Nanobody variants against a HEPN domain-containing protein

The target is a HEPN domain-containing protein from Bacteroidia: MKQTTKDWLTAAEDDLLAAKKLAGEDRLTNVAAFHCQQCLEKCFKAVIEEQGKPSIKSHDLLRLQLNANIQLKEPETILLGIINEVYIDTRYPGDLGLLPHGKPTRSEIEAFILFCDTIFTHLMEQLTTE

The starting nanobody, numbered sequentially along its chain, is: QVQLVESGGGLAQAGGSLRLSCAASGRTSSSYIMAWFRQPPGKEREFVAAGLFVFGITYYADSVKGRFTISRDNAKNTVYLQMNSLKPEDTAVYYCAAGPVFIDIEGLVADYWGQGTQVTVSS

A model of the two together, with the target as the first chain:
């Protein structure tokens, strides 16, 4: 595994830890969701880097997932899209977003974090063995 | 730790209905993707239905769309598969599964699987 790939994964882990620290705060669920998006973005960029592909300047998780050639089932692709859209909403504070409650609930953030943790752990294991 | 127990399997006639239940014990599974898989005789296990219930999202294999419905009772921590318009091809062992993801990438599978319940559909 390249040092640049390791650097991406270390940064992704920092965002995952930030999201976990924020998850218990009802006011900060948008900020926790931001860090979930950043974790996944950095995971996908790590995979792209290890494949030797050109870097992509994007925050679009669906574009990055396709470029990394990561196969997801439809429920995971939908969840990825939700995280992607909540990220856009947190950058524009006047927009209450796509979720029914205007922000993620604690249960919704727990789902985002569980998804991120699983993706991060899987990709770390996969890239370490290659 | 989560344990999943399926029930409601049995014998049905073509055109009939069955409802499978998956009772989850242990920590809440509200943040998990909950799914049903099935293994027909002599074939590999295949996806049937999934629910991402915290977001109100469900997804179905094409072979069961319009006939099967996945749902959840949050109070009982139980997931259901309502199977209508049953066909002999629906004959299989049905498994409940729970996990954060069901990725086709090698080495990642659902965290928890039930023991399975037999469904047999006679013509």
């Amino acid at each position: 595994m390249k040092q640049t790939t390791k650097d991406w994964l270390t940064a992704a882990e920092d965002d995952l830890l930030a999201a976990k620290k924020l998850a218990g705060e009802d006011r900060l669920t948008n900020v926790a969701a931001f860090h979930c998006q950043q974790c996944l973005e950095k995971c996908f960029k790590a995979v792209i880097e290890e494949q030797g592909k050109p870097s992509i300047k994007s925050h679009d998780l669906l574009r990055l997932q396709l470029n990394a050639n990561i196969q997801l089932k439809e429920p995971e692709t939908i969840l990825l899209g939700i995280i992607n859209e909540v990220y856009i909403d947190t950058r524009y504070p006047g927009d209450l977003g796509l979720l029914p409650h205007g922000k993620p609930t604690r249960s919704e953030i727990e789902a985002f974090i569980l998804f991120c943790d699983t993706i991060f752990t899987h990709l770390m294991e996969q890239l370490t063995t290659e | 730790q989560v344990q999943l127990v399926e029930s409601g399997g049995g014998l049905a006639q073509a055109g009939g209905s069955l409802r499978l239940s998956c009772a989850a014990s242990g920590r809440t599974s509200s943040s998990y993707i909950m799914a049903w898989f099935r293994q027909p005789p002599g074939k590999e296990r295949e996806f049937v239905a999934a629910g991402l219930f915290v977001f109100g999202i469900t997804y179905y294999a094409d072979s069961v769309k319009g006939r099967f419905t996945i749902s959840r009772d949050n109070a009982k921590n139980t997931v259901y598969l309502q199977m209508n318009s049953l066909k002999p091809e629906d004959t299989a062992v049905y498994y409940c599964a729970a996990g954060p993801v069901f990725i086709d990438i090698e080495g990642l599978v659902a965290d928890y699987w039930g023991q399975g319940t037999q469904v047999t559909v006679s013509s």

All structures and effects on binding here are computed predictions, presumably sensible estimates but not measurements.

The first variant is F55Y+Y59N+I103N. In the starting binder, F55 of CDR2 lies among target L79, I82, L99, E108, A111 and F112, Y59 of CDR2 rests on target E74 and P75, and I103 of CDR3 meets target L72 and I119. Predicted affinity is far lower, so the starting design remains the current lead. The variant cannot be placed reliably on the target. All three replacements add polarity at largely nonpolar contacts, a plausible cause, though their effects cannot be separated here.

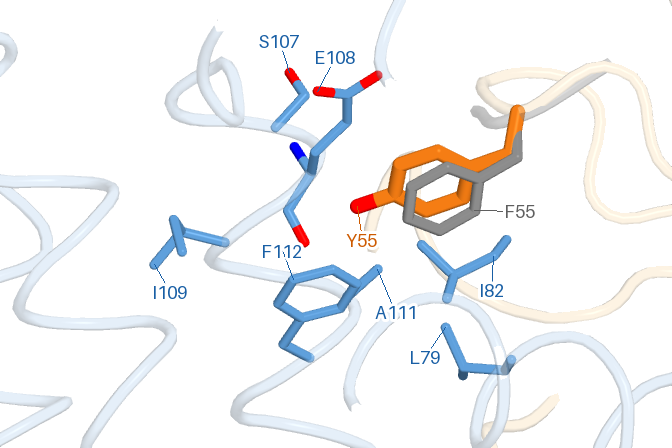
F55Y overlaid on the earlier pose near target L79, I82, A111 and F112, with the old side chain gray, the new one orange and target residues blue. Only one of the repeated predictions is pictured each time, with dashes for its possible hydrogen bonds; the text goes by what most predictions agree on, which may be fewer bonds.

Y59F+P100Q+F102H alters binder Y59, beside target E74 and P75, and two CDR3 residues: P100, against target L114 and T118, and F102, which has a backbone hydrogen bond to target E76. It comes out far behind in the prediction, with no dependable binding geometry. Losing the rigid proline or the nonpolar phenyl ring may unsettle CDR3, but no single replacement can be blamed.

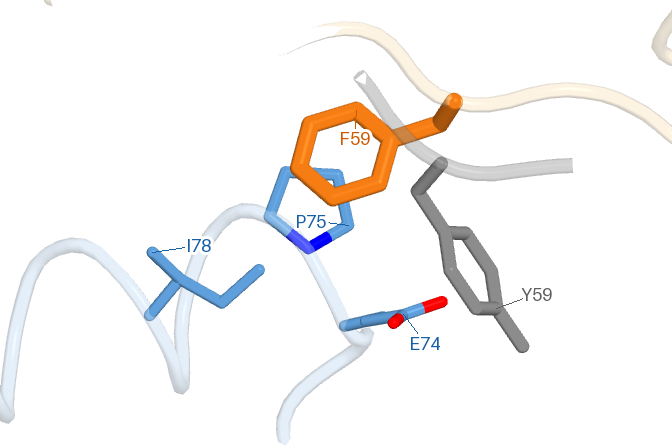
Y59F with target E74, P75 and I78.

F102Y adds a hydroxyl to the CDR3 residue that bonds through the backbone to target E76. Predicted affinity is lower, and the binder's placement becomes uncertain. Tyrosine could make the same backbone bond, so the cost may lie in accommodating a polar group at the ring's tip.

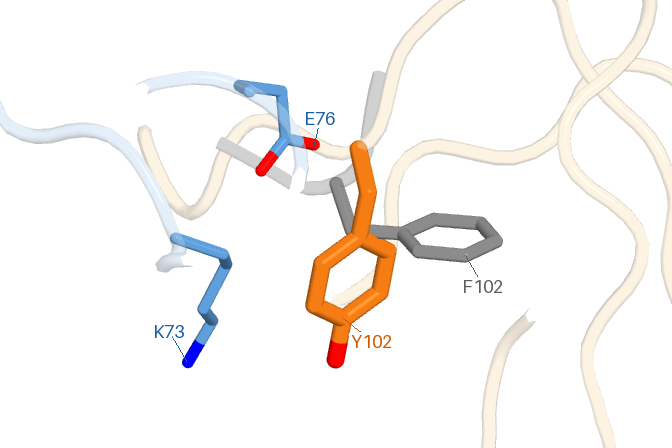
F102Y with target K73 and E76.

G107R puts a long, positively charged side chain on a CDR3 glycine that only grazes target H122. The variant comes out ahead in the prediction and becomes the current lead. The arginine makes no lasting target contact, but the binder shifts, bringing its I57 onto target P75 and L79. Packing is lost between binder Y59 and target E74, binder P100 and target T118, and binder V101 and target E76. The benefit is probably indirect, perhaps through a change in loop shape once the flexible glycine is gone.

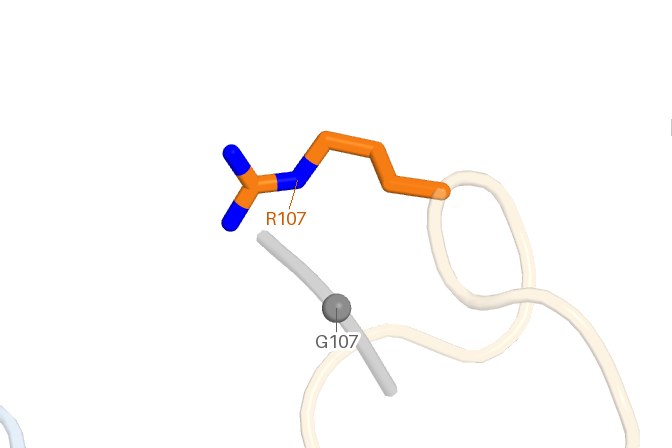
G107R, with the old binder overlaid on the new pose and no target residue near enough to draw.

V101L lengthens a CDR3 side chain that now just brushes target T118. Predicted affinity is essentially unchanged, and the replacement is not kept. The leucine reaches target E76 and F115 and forms a backbone hydrogen bond to target T118. There seems to be room for it, although the added contacts bring no evident gain.

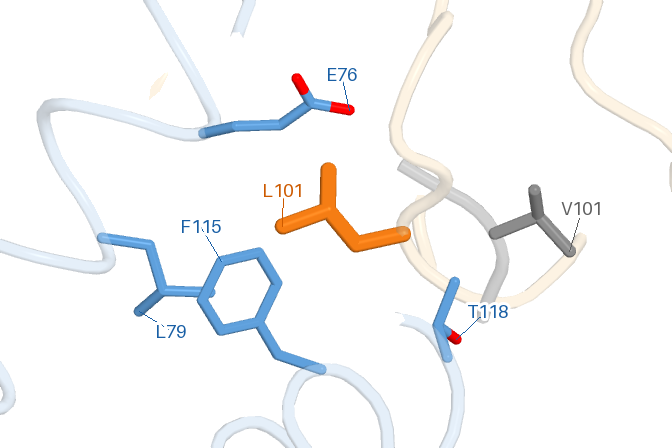
V101L with target E76, L79, F115 and T118.

In CDR1, S31A removes the hydroxyl from a serine that hydrogen bonds to target E110 and sits against both it and target A111. This variant falls far behind in the prediction. The alanine has no stable contact with the target, and binder F55 loses touch with target L99. The serine's hydrogen bond probably helps hold CDR1 against this target helix.

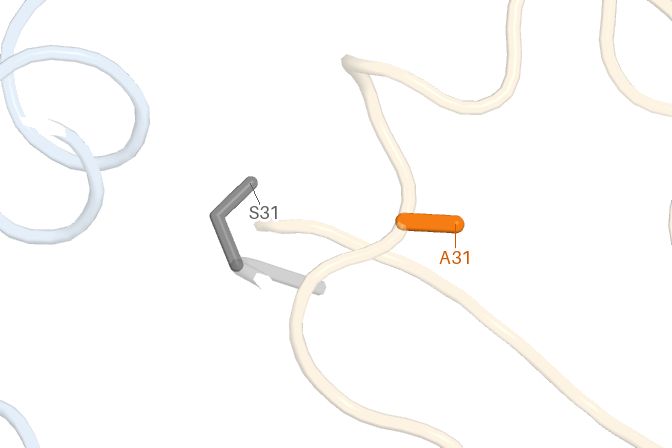
S31A, with the old binder overlaid on the new pose and no target residue within drawing range.

R27H changes a CDR1 arginine that has no persistent contact with the target. The prediction puts it about level with the current lead, which stays. The histidine also makes no regular contact, while binder S30 gains a hydrogen bond to target S107 and binder F55 leaves target L99. That loss also accompanies S31A, so it is unlikely to explain the drop there.

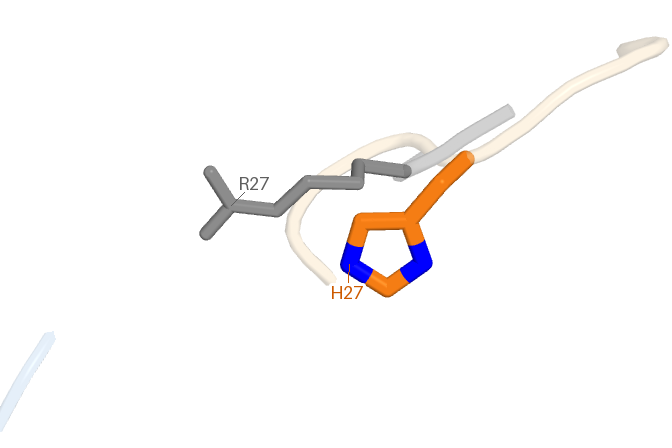
R27H, with the old binder overlaid on the new pose and no target residue close enough to show.

I57V trims one carbon from a CDR2 side chain lying across target P75, I78 and L79. Predicted affinity is much lower, and no well-defined complex emerges. Valine is still nonpolar and branched, so the likely problem is that it is too short to cover this hydrophobic patch.

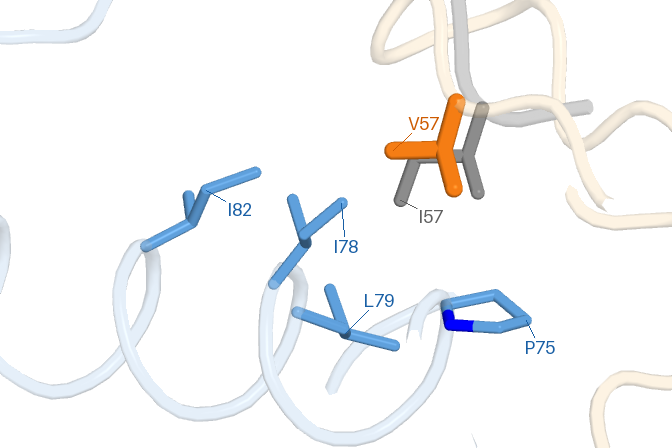
I57V with target P75, I78, L79 and I82.

The next variant is L52P+P100D+D104H. Binder L52 in CDR2 lightly touches target L79 and A111, binder P100 rests on target L114 with a backbone hydrogen bond to target T118, and binder D104 in CDR3 skims target K73 and E76. The combination comes out far behind in the prediction and has no settled position on the target. Proline may distort CDR2, and aspartate brings a charge next to a target leucine. Either could contribute, as could the histidine.

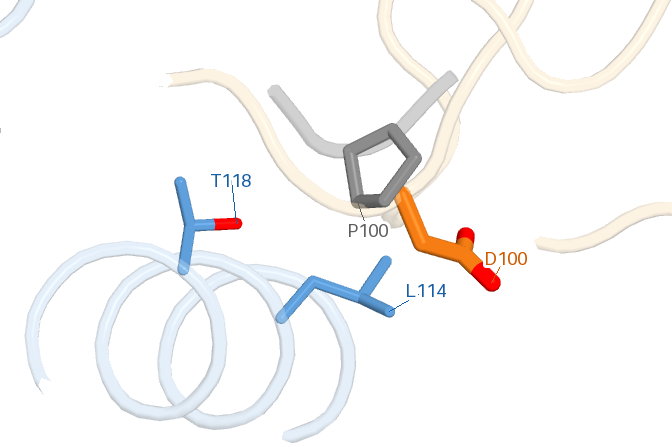
P100D overlaid on the earlier pose, with target L114 and T118.

F55Y+I57T+F102L replaces three hydrophobic binder residues. F55 sits in the patch around target L79, I82 and F112, I57 covers target P75, I78 and L79, and F102 now lies against target P75, E76 and F115. Predicted affinity is far lower, and the new contacts cannot be read with confidence. Adding hydroxyls to CDR2 while removing a ring from CDR3 probably spoils the nonpolar fit.

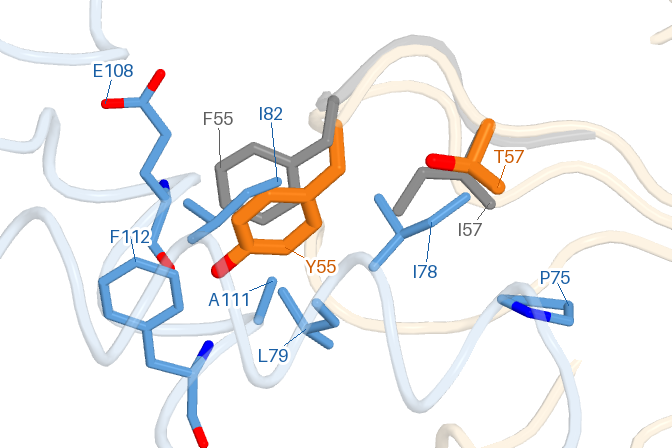
F55Y and I57T overlaid on the earlier pose, with target P75, I78, L79, I82 and F112.

F55Y alone adds a hydroxyl to the ring surrounded by target L79, I82, L99, E108, A111 and F112. It comes out far behind in the prediction, again without a reliable placement. The mostly hydrophobic site probably lacks the space or a well-placed partner for the hydroxyl. This replacement could be enough to account for both earlier combinations containing it, which leaves their other replacements hard to judge.

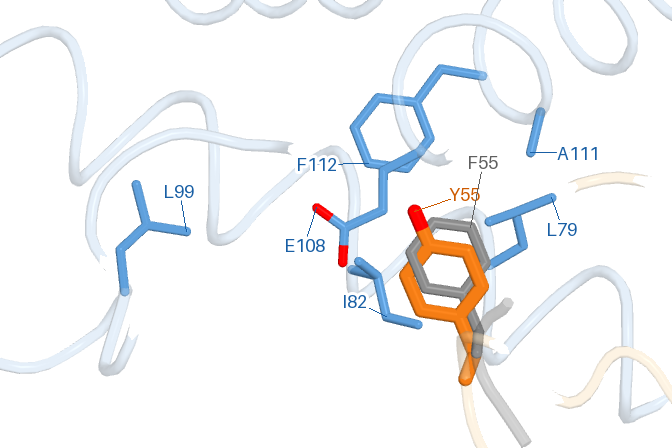
F55Y with target L79, I82, L99, E108, A111 and F112.

S31Q+I57G+F102V involves all three binder loops: the serine bonded to target E110, the isoleucine on target P75, I78 and L79, and the phenylalanine on target P75, E76 and F115. Predicted affinity is much lower, with the binding geometry left uncertain. Glutamine may be too long for the serine's place, while glycine and valine remove nonpolar surface. The result is consistent with the cost of shortening binder I57 alone.

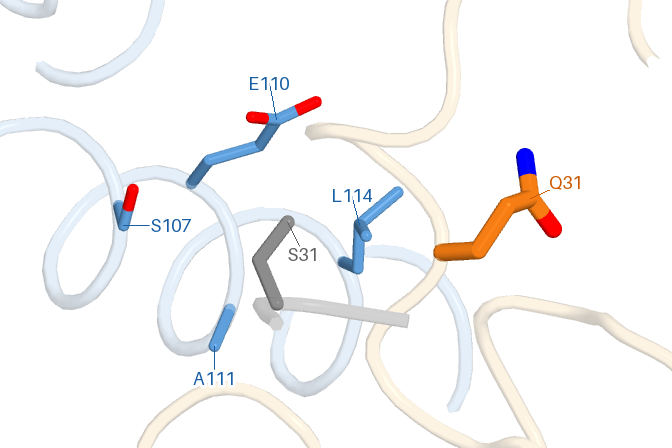
S31Q overlaid on the earlier pose, with target S107, E110, A111 and L114.

S29R+Y32D+P100D introduces three charges. In CDR1, S29 grazes target E110 and Y32 leans on target L114, while P100 in CDR3 meets that same leucine and has a backbone bond to target T118. The prediction places this variant far behind. Binder R29 forms a salt bridge with target E110 and binder S30 bonds to target S107, but binder D32 loses contact and D100 lies against target L114. The new polar bonds apparently cannot make up for replacing the leucine's packing partners with carboxylates.

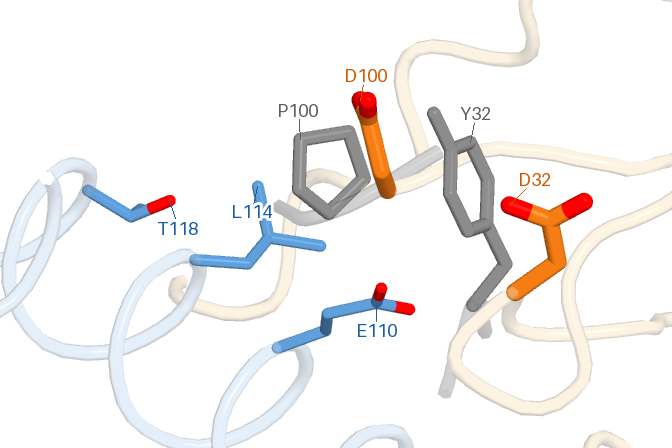
P100D and Y32D with target E110, L114 and T118.

Y59A removes the CDR2 ring that rests on target P75. Predicted affinity is far lower. The alanine still touches target P75 and also reaches target E74. Binder L52, P100 and V101 gain packing with target L79, T118 and E76 respectively, while binder I57 loses target L79. These contacts do not clearly explain so large a drop, though a methyl group presumably covers the proline less well than an aromatic ring.

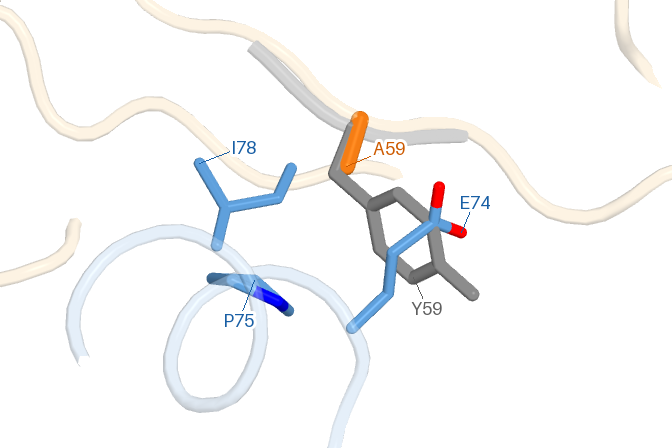
Y59A, with the old binder overlaid on the new pose, beside target E74, P75 and I78.

I57L+P100L+I103T changes binder I57, on target P75, I78 and L79, and binder P100, at target L114 and T118. It also changes binder I103, which now touches target T118, I119 and H122 and has a backbone hydrogen bond to target E76. The variant trails far behind in the prediction and yields no trustworthy complex. Leucine keeps the first two positions nonpolar, so altered shape or loop rigidity may matter, but the threonine's share is unknown.

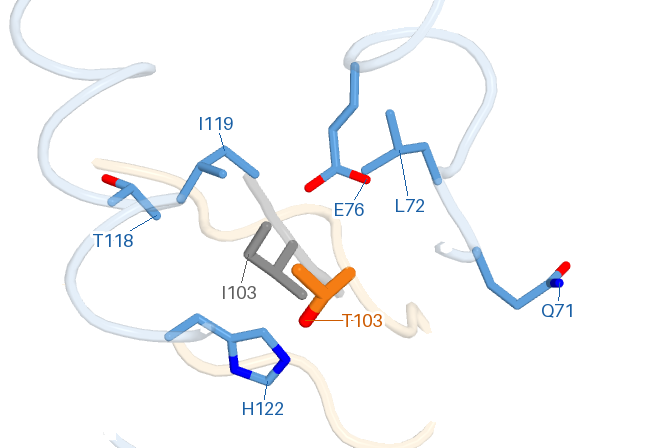
I103T with target L72, E76, T118, I119 and H122.

V54W puts the largest side chain in place of a CDR2 valine that touches target S107 and E108. Predicted affinity is much lower, and the binder finds no clear resting place. The indole is probably too bulky to fit so close to the helix and may dislodge neighbouring binder F55.

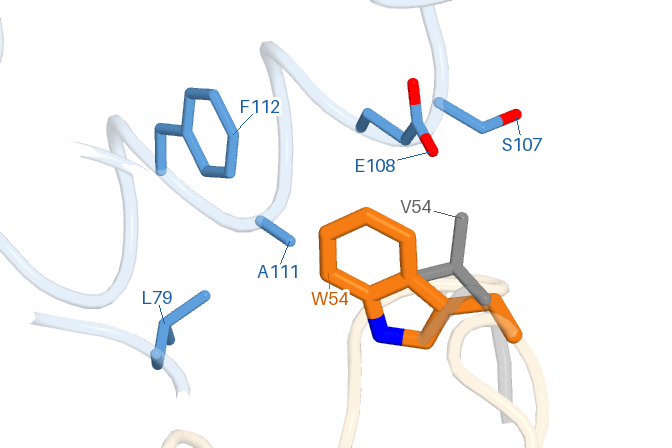
V54W with target L79, S107, E108, A111 and F112.

In F53L+V101L+I103S, the original F53 of CDR2 has no consistent target contact, and binder V101 only brushes target T118. Binder I103 lies against target T118, I119 and H122, with a backbone bond to target E76. Predicted affinity is higher, and all three replacements join G107R in the current lead. Binder L53 still makes no regular contact, while L101 settles against target E76, F115 and T118. Binder S103 gives up the isoleucine's packing but keeps the backbone bond and adds a side-chain hydrogen bond to target E76. Binder F102 also gains a backbone bond to that glutamate, and binder L52 and P100 gain packing with target L79 and T118 respectively. Better hydrogen bonding around target E76 is a plausible reason, since V101L alone makes no clear difference, but F53L or a joint effect cannot be excluded.

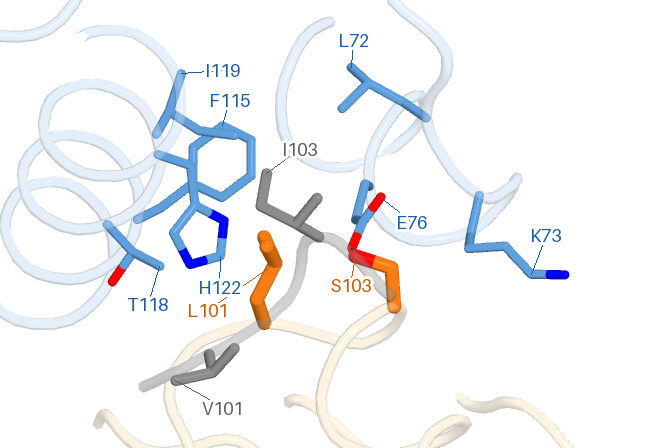
I103S and V101L with target E76, F115, T118, I119 and H122.

V54I adds one carbon to the CDR2 valine beside target S107 and E108. It comes out ahead in the prediction and becomes the current lead. The isoleucine keeps the contact with target E108 and loses the one with target S107, so the contacts alone do not explain the gain. A slightly longer branched chain may fit the nonpolar stem of the glutamate in a space too tight for tryptophan.

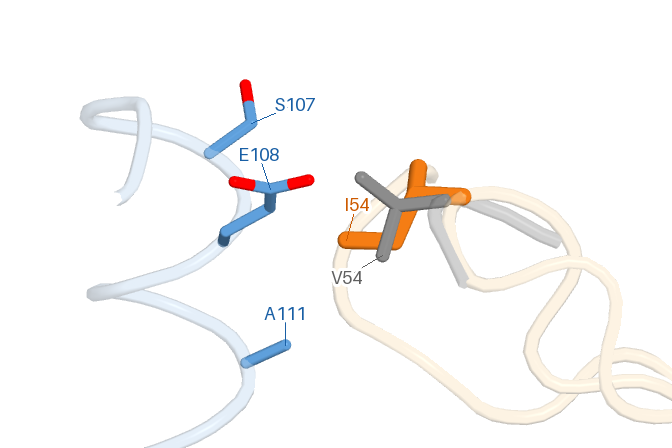
V54I with target S107, E108 and A111.

The best design overall is F53L+V54I+V101L+I103S+G107R, with a confidently modelled interface and far higher predicted affinity than the start. Its sequence is: QVQLVESGGGLAQAGGSLRLSCAASGRTSSSYIMAWFRQPPGKEREFVAAGLLIFGITYYADSVKGRFTISRDNAKNTVYLQMNSLKPEDTAVYYCAAGPLFSDIERLVADYWGQGTQVTVSS

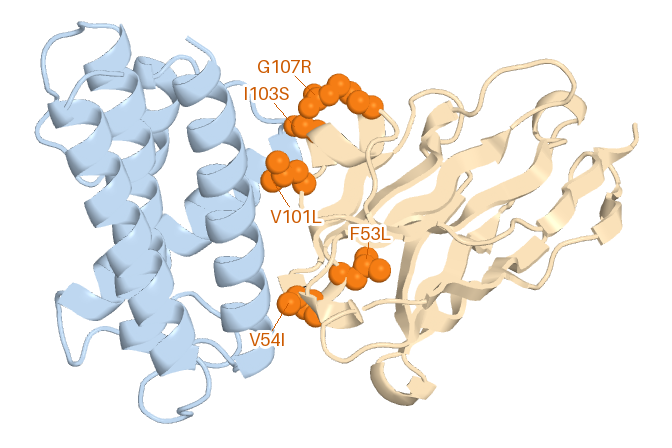
The final complex, with the target pale blue, the binder pale orange and side chains that differ from the start as orange spheres.

Against this target, the predictions favor a closely fitted, nonpolar CDR2. They prefer phenylalanine at binder position 55 among target L79, I82, E108, A111 and F112, isoleucine at 57 across target P75, I78 and L79, and the ring of Y59 over target P75. Binder position 54 does best with a medium-sized branched side chain against target E108. In CDR1, they favor the small, hydroxyl-bearing S31 beside target E110. Binder Y32 and P100 cover target L114 and seem worth keeping, although they are replaced only in combinations.

In CDR3, the favored arrangement has L101 against target F115, T118 and I119, F102 against target P75 and E76, and a small polar S103 hydrogen bonding to target E76, with the leucine and serine helping only as part of a combined variant. Binder D104 bonds to target H122, binder E106 forms a salt bridge with target K73, and binder R107 appears to help indirectly. The predictions argue against hydroxyls on the rings of binder F55 and F102, smaller side chains at binder positions 31, 57 and 59, a very bulky one at 54, and probably negative charges beside target L114.